The target was a FixH family protein from Burkholderia.

Target sequence: MTRTTASGAYVVTLEPPTTPPPLNRIHVWTVSVSRASGESVRGARIDVSGGMPQHGHGLPTRPRVVEIDGNGAYRLQGMKFSMPGWWTITLKVRDAQRDDDVTFNVVLPPAAAS

Starting nanobody, numbered sequentially along its chain: QVQLVESGGALVQPGGSLRLSCAASGFTVSSYIMSWYRQAPGKEREWVAAIFPGSDYTSYEDSVKGRFTISRDDARNTVYLQMNSLKPEDTAVYYCARWEEVGGKYNAYWGQGTQVTVSS

A model of the two together, with the target as the first chain:
């Protein structure tokens, strides 16, 4: 999933390990951050929040983002979804120049009865 | 009064294309998460794609990414699945689904399904 942040400061790619992501299991996502020019953004701080818009509650864990080798690639650790449905993930990206955010929609499909 | 009617399933050769339609009545498709699921012979029904309410935001299961496109026509109250580069593994009954949240649980309301067969 690739989106431009709200004020246009960054282009963010957020990738789960699978689509749909695992239900009720802690897992890791990958994050890439670039400027509109395509230049990778190194050393950014990225804060993670999320929840279910129709439920008004957040993630069951406190995921953290760490930079991999300083190359503008990041690992989102500790992600978990507690139930099927519509989730959002908001990334707040900060570097020395800019502070901006982006929200991704994530679906955990209900299981079909067999 | 909620009704979902799938159509457009056919026999096609590998590499072919099909567009499935899901005509909805009794509700407005743009107000719900609308999805496609499929069920191959002897397998459980699995999720394929979703389109989110109020927007054109979409999500796809990994095996169909780049080949399938879900879309919505609000004027016709209809959801589509454009399937390109079809493979024998795509052979299944395809179901349109409306997700709804009731009492903290997501449930799906299903159509009758349409058969897609990919065979040489």
């Amino acid at each position: 999933m690739t989106r431009t942040t709200a004020s246009g400061a960054y282009v963010v790619t957020l990738e789960p390990p699978t689509t749909p992501p695992p239900l009720n299991r802690i897992h890791v996502w990958t994050v890439s951050v670039s400027r509109a020019s395509g230049e990778s953004v190194r050393g950014a701080r990225i804060d993670v929040s999320g929840g279910m818009p129709q439920h008004g509650h957040g993630l069951p864990t406190r995921p953290r983002v760490v930079e991999i080798d300083g190359n503008g690639a990041y690992r989102l650790q500790g992600m978990k979804f507690s139930m099927p449905g519509w989730w959002t993930i908001t990334l707040k990206v900060r570097d020395a120049q800019r502070d901006d955010d982006v929200t991704f929609n994530v679906v955990l499909p209900p299981a079909a009865a067999s | 009064q909620v009704q979902l009617v799938e159509s457009g399933g056919a026999l096609v050769q590998p590499g072919g294309s099909l567009r499935l339609s899901c005509a909805a009545s009794g509700f407005t498709v743009s107000s719900y998460i609308m999805s496609w699921y499929r069920q191959a012979p002897g397998k459980e029904r699995e999720w394929v794609a979703a389109i989110f309410p109020g927007s054109d935001y979409t999500s796809y299961e990994d095996s169909v990414k780049g080949r399938f496109t879900i879309s919505r026509d609000d004027a016709r109250n209809t959801v589509y699945l454009q399937m390109n580069s079809l493979k024998p593994e795509d052979t299944a009954v395809y179901y349109c689904a409306r997700w709804e949240e009731v009492g903290g649980k997501y449930n799906a309301y299903w159509g009758q399904g349409t058969q897609v067969t990919v065979s040489s």

All the structures and binding outcomes here were computed, and none was measured.

The first variant combined W99M and Y106R in the nanobody's CDR3 loop. W99 had rested on the target's G85 and its V107 to P110 stretch, while Y106 touched target M52 and G85 and hydrogen-bonded to Q54. Computed binding fell sharply, and no reliable pose emerged. Losing two aromatic rings probably removed important packing, though the two effects could not be separated.

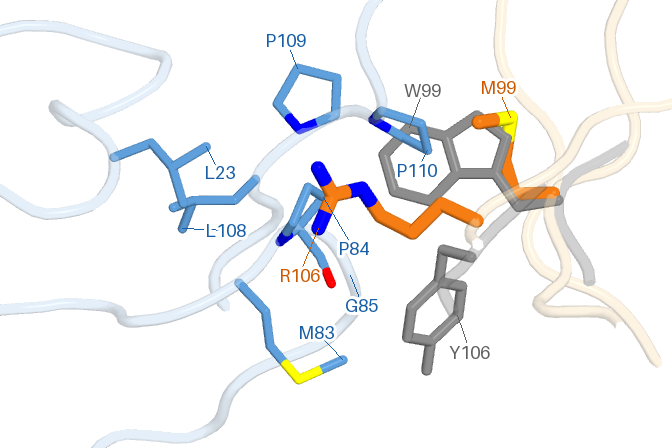
W99M and Y106R overlaid on the earlier pose, with old side chains in gray, new ones in orange and target residues, including G85 and P110, in blue. Only one of the repeated predictions is pictured each time, with dashes for its possible hydrogen bonds; the text counts only contacts that most of the models share.

Next came F52M and G104S. In CDR2, F52 lay against target W86, N105 and V107, while G104 in CDR3 grazed target H55 and M83. The pair was predicted to be harmless but no improvement, and was not kept. M52 still reached target W86 and V107 in a shifted pose, suggesting that a nonaromatic hydrophobic residue could serve here.

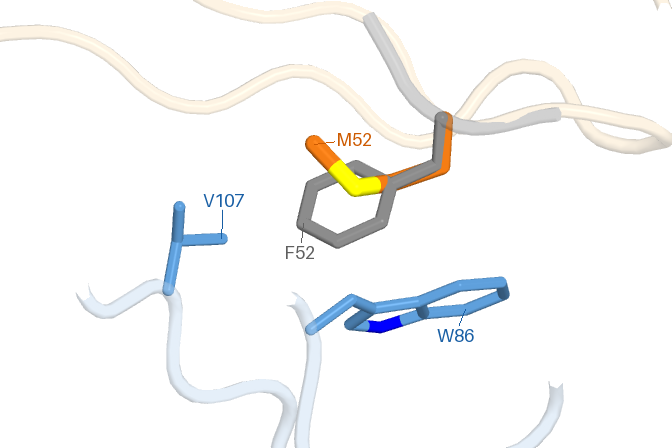
F52M beside target W86 and V107, with the old binder laid onto the new pose.

Another variant brought together F52R, Y57R, W99Y and Y106L. In CDR2, F52 covered target W86, and Y57 touched target R3 and hydrogen-bonded to the N105 backbone; the CDR3 rings both met target G85. The calculation strongly disfavored the set and could not place the nanobody with confidence. Charge beside a hydrophobic patch and smaller CDR3 side chains were both plausible causes.

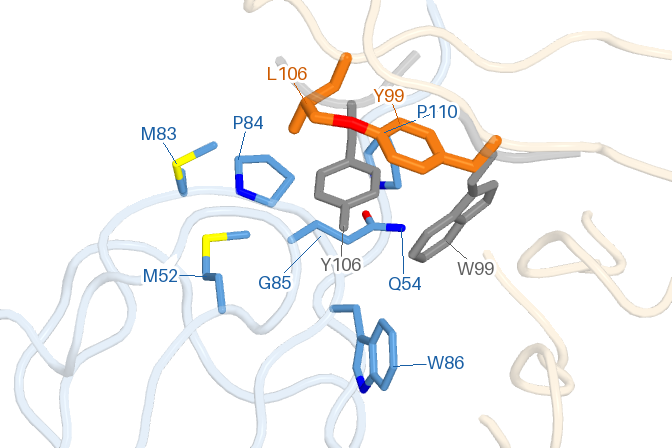
W99Y and Y106L on the earlier pose, near target M52, G85 and P110.

W99Y was then paired with E101R, changing the tryptophan on target V107 to P110 and a CDR3 glutamate that hydrogen-bonded to target H55. The predicted effect was strongly negative, with no dependable pose. The smaller ring, the reversed charge or both may have been responsible.

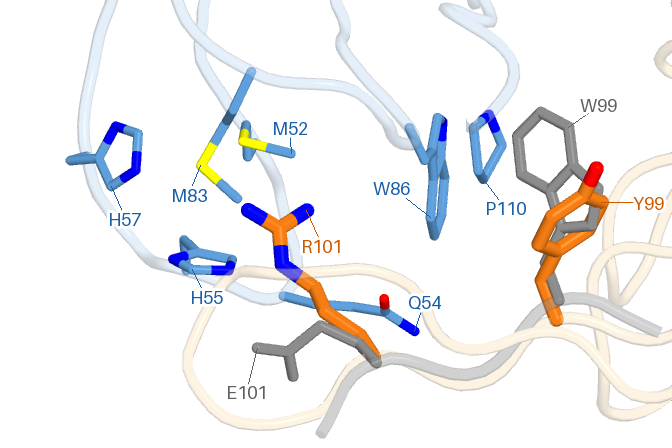
W99Y and E101R on the earlier pose, near target H55, W86 and P110.

F52L and E101Y replaced the phenylalanine on target W86, N105 and V107 and the glutamate on target H55. Computed binding went up, and this became the working design. L52 kept the same partners, while Y101 traded the hydrogen bond for packing across target H55 and M83. That broader contact may explain the gain, but neither mutation was tested alone.

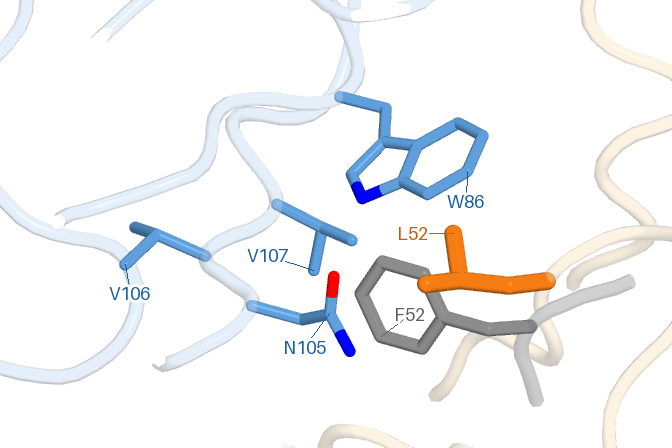
F52L beside target W86, N105 and V107.

L52D, on its own, put an aspartate where leucine met target W86, N105 and V107. It was predicted to be very harmful, leaving no credible pose. The two side chains are similar in size, so the likely problem was the cost of stripping water from a charge and burying it against nonpolar groups.

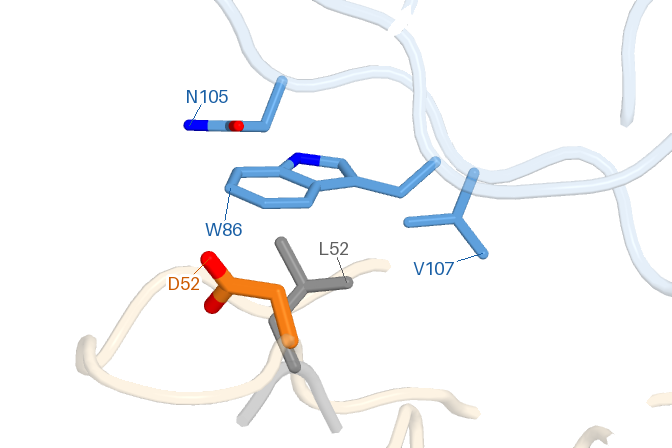
L52D with target W86, N105 and V107.

The next variant carried L52P and Y106I. L52 sat on the target's W86 patch, and Y106 now spanned target M52, H55, M83, P84, G85 and P110 while bonding to Q54. Computed binding went down. P52 retained only target W86, I106 only target P84 and P110, and the framework lost some contact with target T19 and P20. Thinner packing probably contributed.

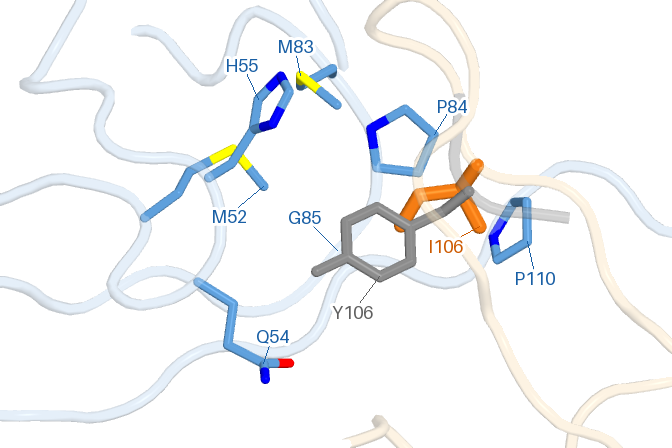
Y106I among target M52, Q54, P84 and P110.

Y106P changed only that wide-reaching tyrosine. The calculation disfavored it. Proline touched target P84 and P110 but gave up the other contacts, including the Q54 hydrogen bond, and its rigid backbone may have constrained CDR3. A new bond from binder Y101 to the target's P84 backbone apparently did not compensate.

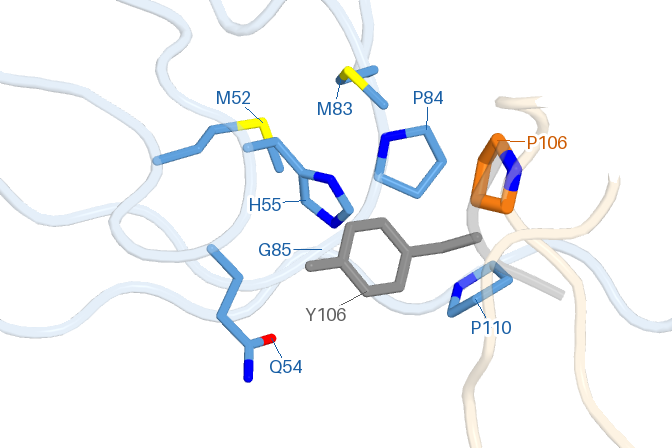
Y106P among target Q54, P84 and P110.

L52I, Y57V, Y101F and Y106R arrived together. The old CDR2 residues shared target N105, and the two CDR3 tyrosines shared target H55 and M83. Computed binding dropped steeply, with no trustworthy pose to inspect. Y106R had again appeared in a large loss, but always in company, so its role stayed uncertain.

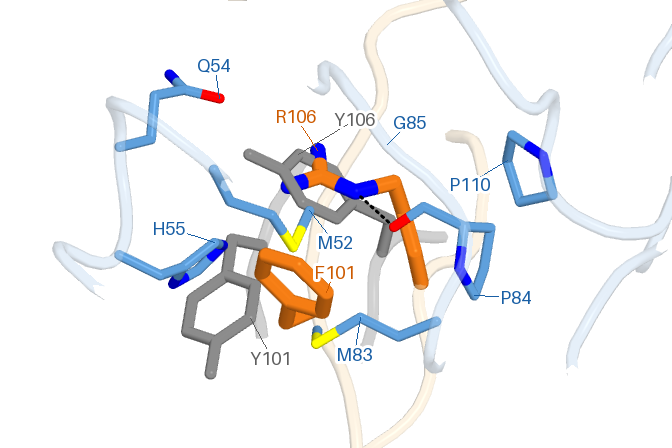
Y106R and Y101F near target Q54, H55 and M83.

A50V and W99S enlarged a CDR2 residue that brushed target V107 and shrank the one lying along target V107 to P110. The pair was heavily disfavored by the calculation, and its placement was uncertain. Serine probably could not replace the tryptophan's broad face, although crowding by valine was also possible.

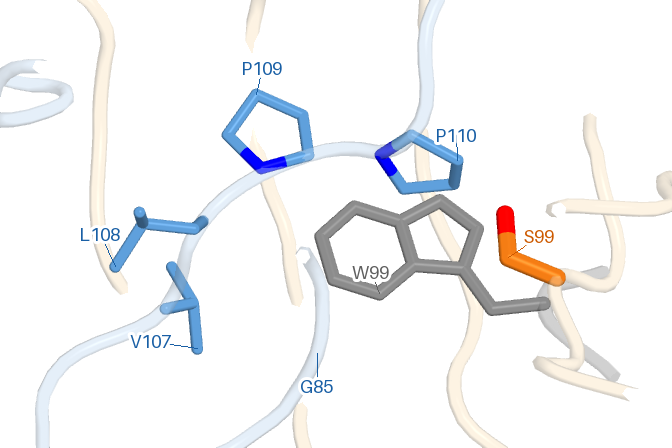
W99S on the earlier pose, beside target G85 and V107 to P110.

Y57W altered the CDR2 tyrosine that leaned on target N105 and hydrogen-bonded to its backbone. The mutation was predicted to be helpful and joined the working design. W57 lost that bond but lay along target N105, V106 and V107, while binder Y101 gained a hydrogen bond to target H55. Covering more of the strand with a larger ring seemed to outweigh the lost polar contact.

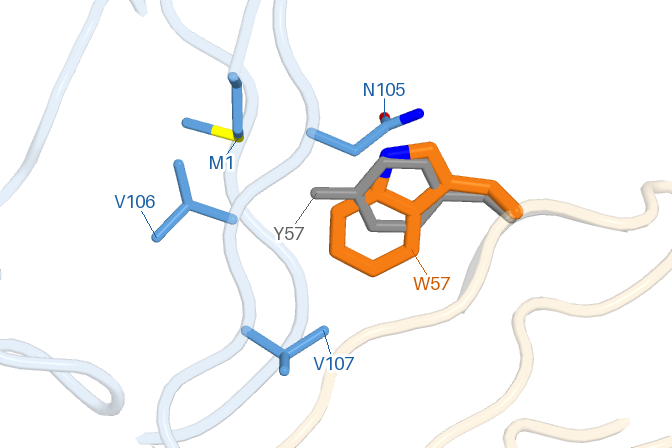
Y57W beside target N105, V106 and V107.

K105R exchanged one positive residue for another at a CDR3 position with no consistent target contact. Computed binding was essentially unchanged, and lysine stayed. Arginine found no lasting partner either, which probably explains the indifference.

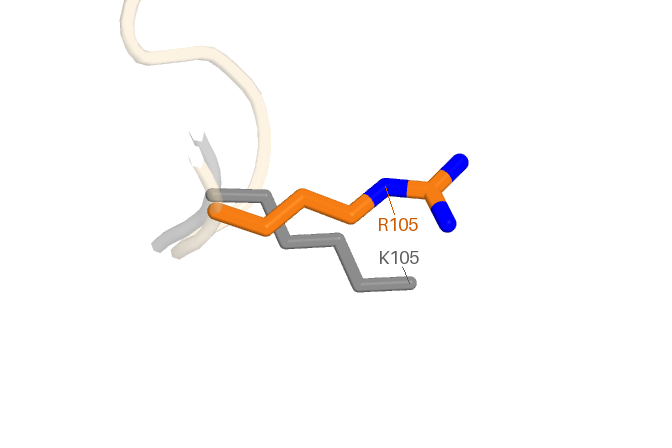
K105R, with no target residue near enough to draw.

P53N, W57L, W99M and Y106L followed. In CDR2, P53 skimmed target W86 and W57 covered target N105 to V107; W99 continued along that stretch to P110, and Y106 reached target M52, Q54, P84, G85 and P110. The predicted effect was severely negative, and no convincing pose was found. Removing three aromatic side chains at once may have left too little contact surface.

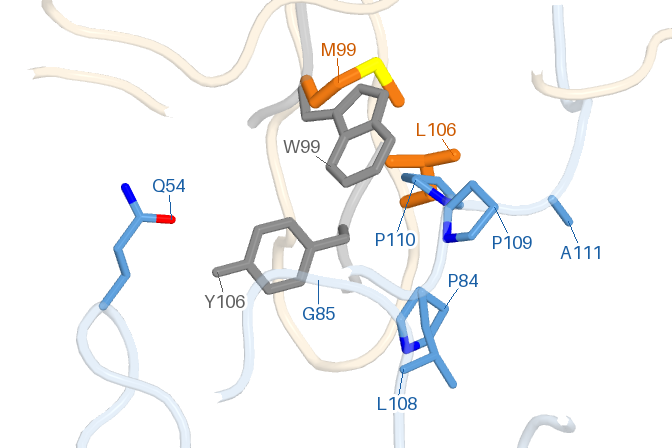
Y106L and W99M on the earlier pose, near target P84, G85 and P110.

Y106L was then tried with G54R, pairing replacement of the tyrosine bonded to target Q54 with a change at a CDR2 glycine that lacked a regular partner. Computed binding held about level, and the working design stayed as it was. R54 made no stable contact, and L106 touched only target P84 and P110. Isoleucine and proline had done the same in disfavored variants of an earlier design, so the contacts alone did not explain this tolerance.

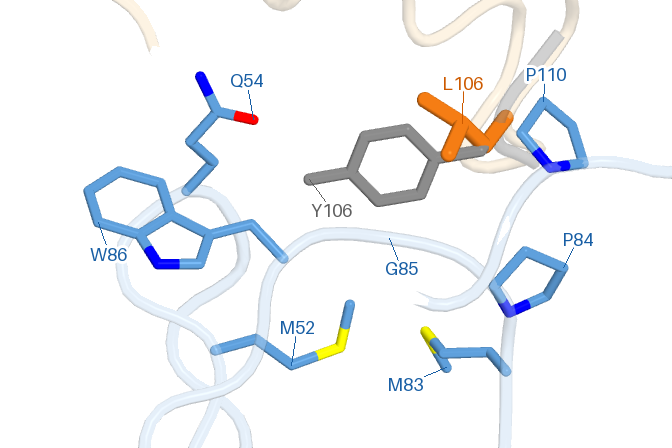
Y106L among target Q54, P84 and P110.

Another variant combined I33V, D56G, Y106L and A108L. I33 in CDR1 lightly met target Q54 and W86, D56 in CDR2 had no settled contact, Y106 bridged the target's Q54 and P84 regions, and A108 in CDR3 just reached target P110 and A113. The calculation favored the set, and all four entered the working design. V33 and its CDR2 partner P53 now pressed on target W86, L106 on target P84 and P110, and L108 on target P110. Binder S31 gained a backbone hydrogen bond to target Q54, while framework W47 lost several contacts. Better packing around the target's W86 and P110 was a plausible reason, though no single mutation could take the credit.

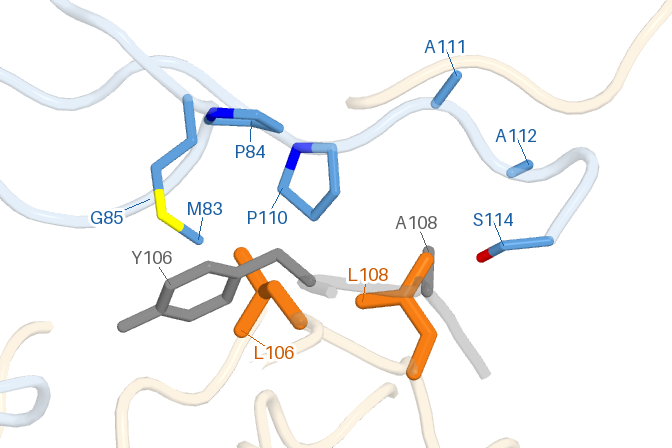
Y106L and A108L near target P84, P110 and A112.

W99M and L106Y replaced the tryptophan on target G85, V107, P109 and P110 and restored tyrosine where leucine met target P84 and P110. Computed binding went far down. Y106 recovered its bond to target Q54, but M99 held only target P110, and binder V33 lost target W86. Since tyrosine had served in earlier working designs, losing W99 was the likelier cause.

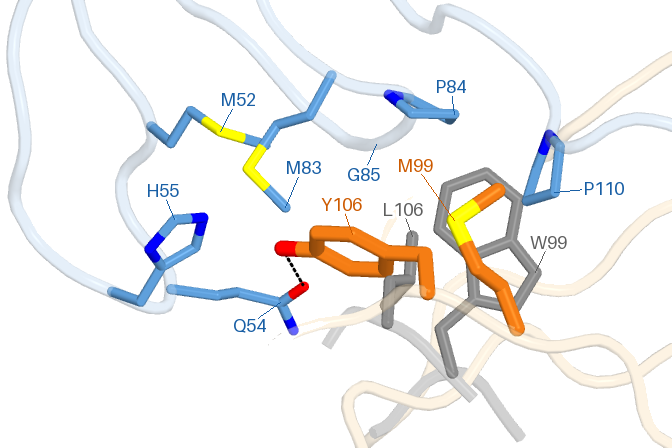
L106Y and W99M near target Q54, G85 and P110.

L52K, P53M, Y101W and L108G changed two residues on target W86, the tyrosine across target M52, Q54, H55 and M83, and a leucine on target P110. The combination was predicted to be highly damaging and gave no reliable pose. Lysine fit the pattern of charged residues faring poorly at binder position 52, though the other mutations could also have mattered.

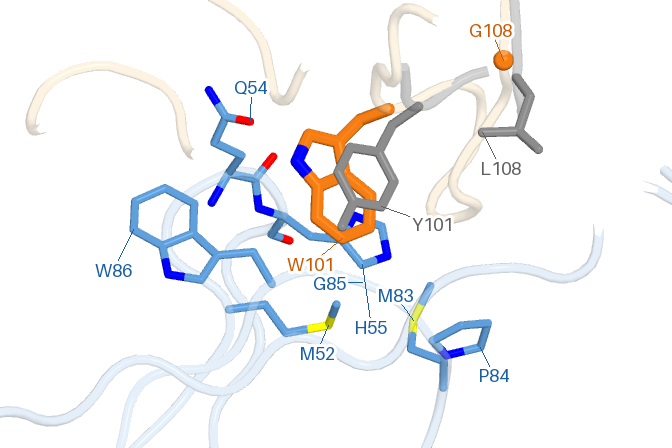
Y101W and L108G on the earlier pose, near target H55, M83 and P84.

V33M, S59N, W99A and Y101H altered residues resting, respectively, on target W86, V107, the P109 and P110 pair, and the H55 and M83 patch. The calculation strongly disfavored the variant and settled on no clear pose. Cutting W99 back to alanine was a likely contributor, but its effect was not isolated.

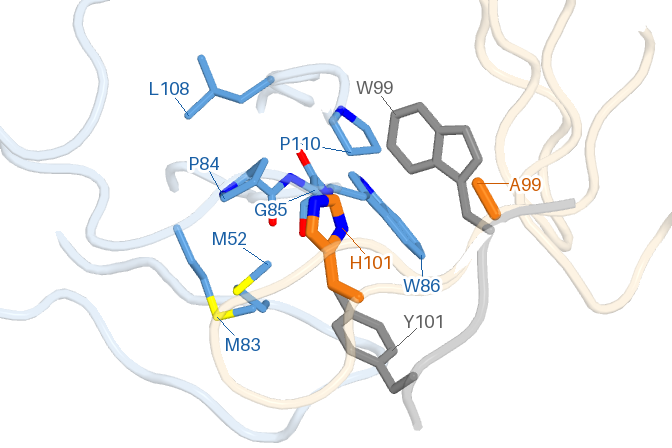
Y101H and W99A on the earlier pose, near target M52, M83 and P110.

The best design overall carried I33V, F52L, D56G, Y57W, E101Y, Y106L and A108L. Its computed binding was far better than that of the starting nanobody, and its interface was predicted with confidence.

Final sequence: QVQLVESGGALVQPGGSLRLSCAASGFTVSSYVMSWYRQAPGKEREWVAAILPGSGWTSYEDSVKGRFTISRDDARNTVYLQMNSLKPEDTAVYYCARWEYVGGKLNLYWGQGTQVTVSS

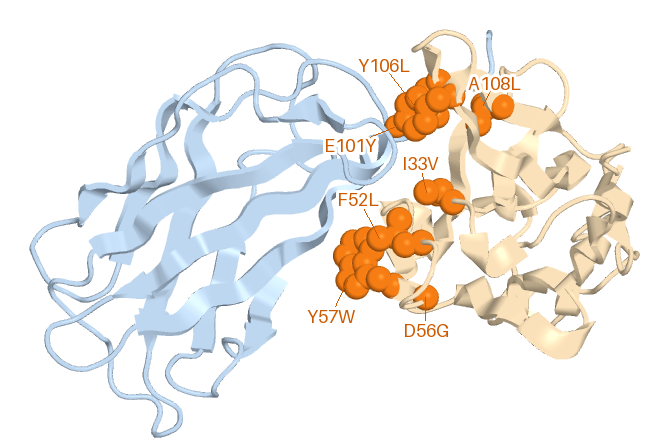
The final complex, with the target in pale blue, the binder in pale orange and side chains that differ from the start as orange spheres.

For this target, the predictions favored broad aromatic and hydrophobic coverage. That meant tryptophan at binder position 99 over target G85, V107, P109 and P110, and another at 57 beside target N105, the only gain traced to a single mutation. Binder position 52 suited an uncharged hydrophobic residue such as leucine against target W86, supported by V33 and P53 of the nanobody. The favored designs also placed tyrosine at 101 across target H55 and M83. Position 106 accepted tyrosine or leucine near target P84, and the best design added leucine at 108 against target P110.

The predictions argued against charge at binder position 52, proline at 106 and stripping out several aromatic side chains together. They also argued for keeping W99: it was never mutated alone, but every variant that replaced it suffered a large loss in computed binding.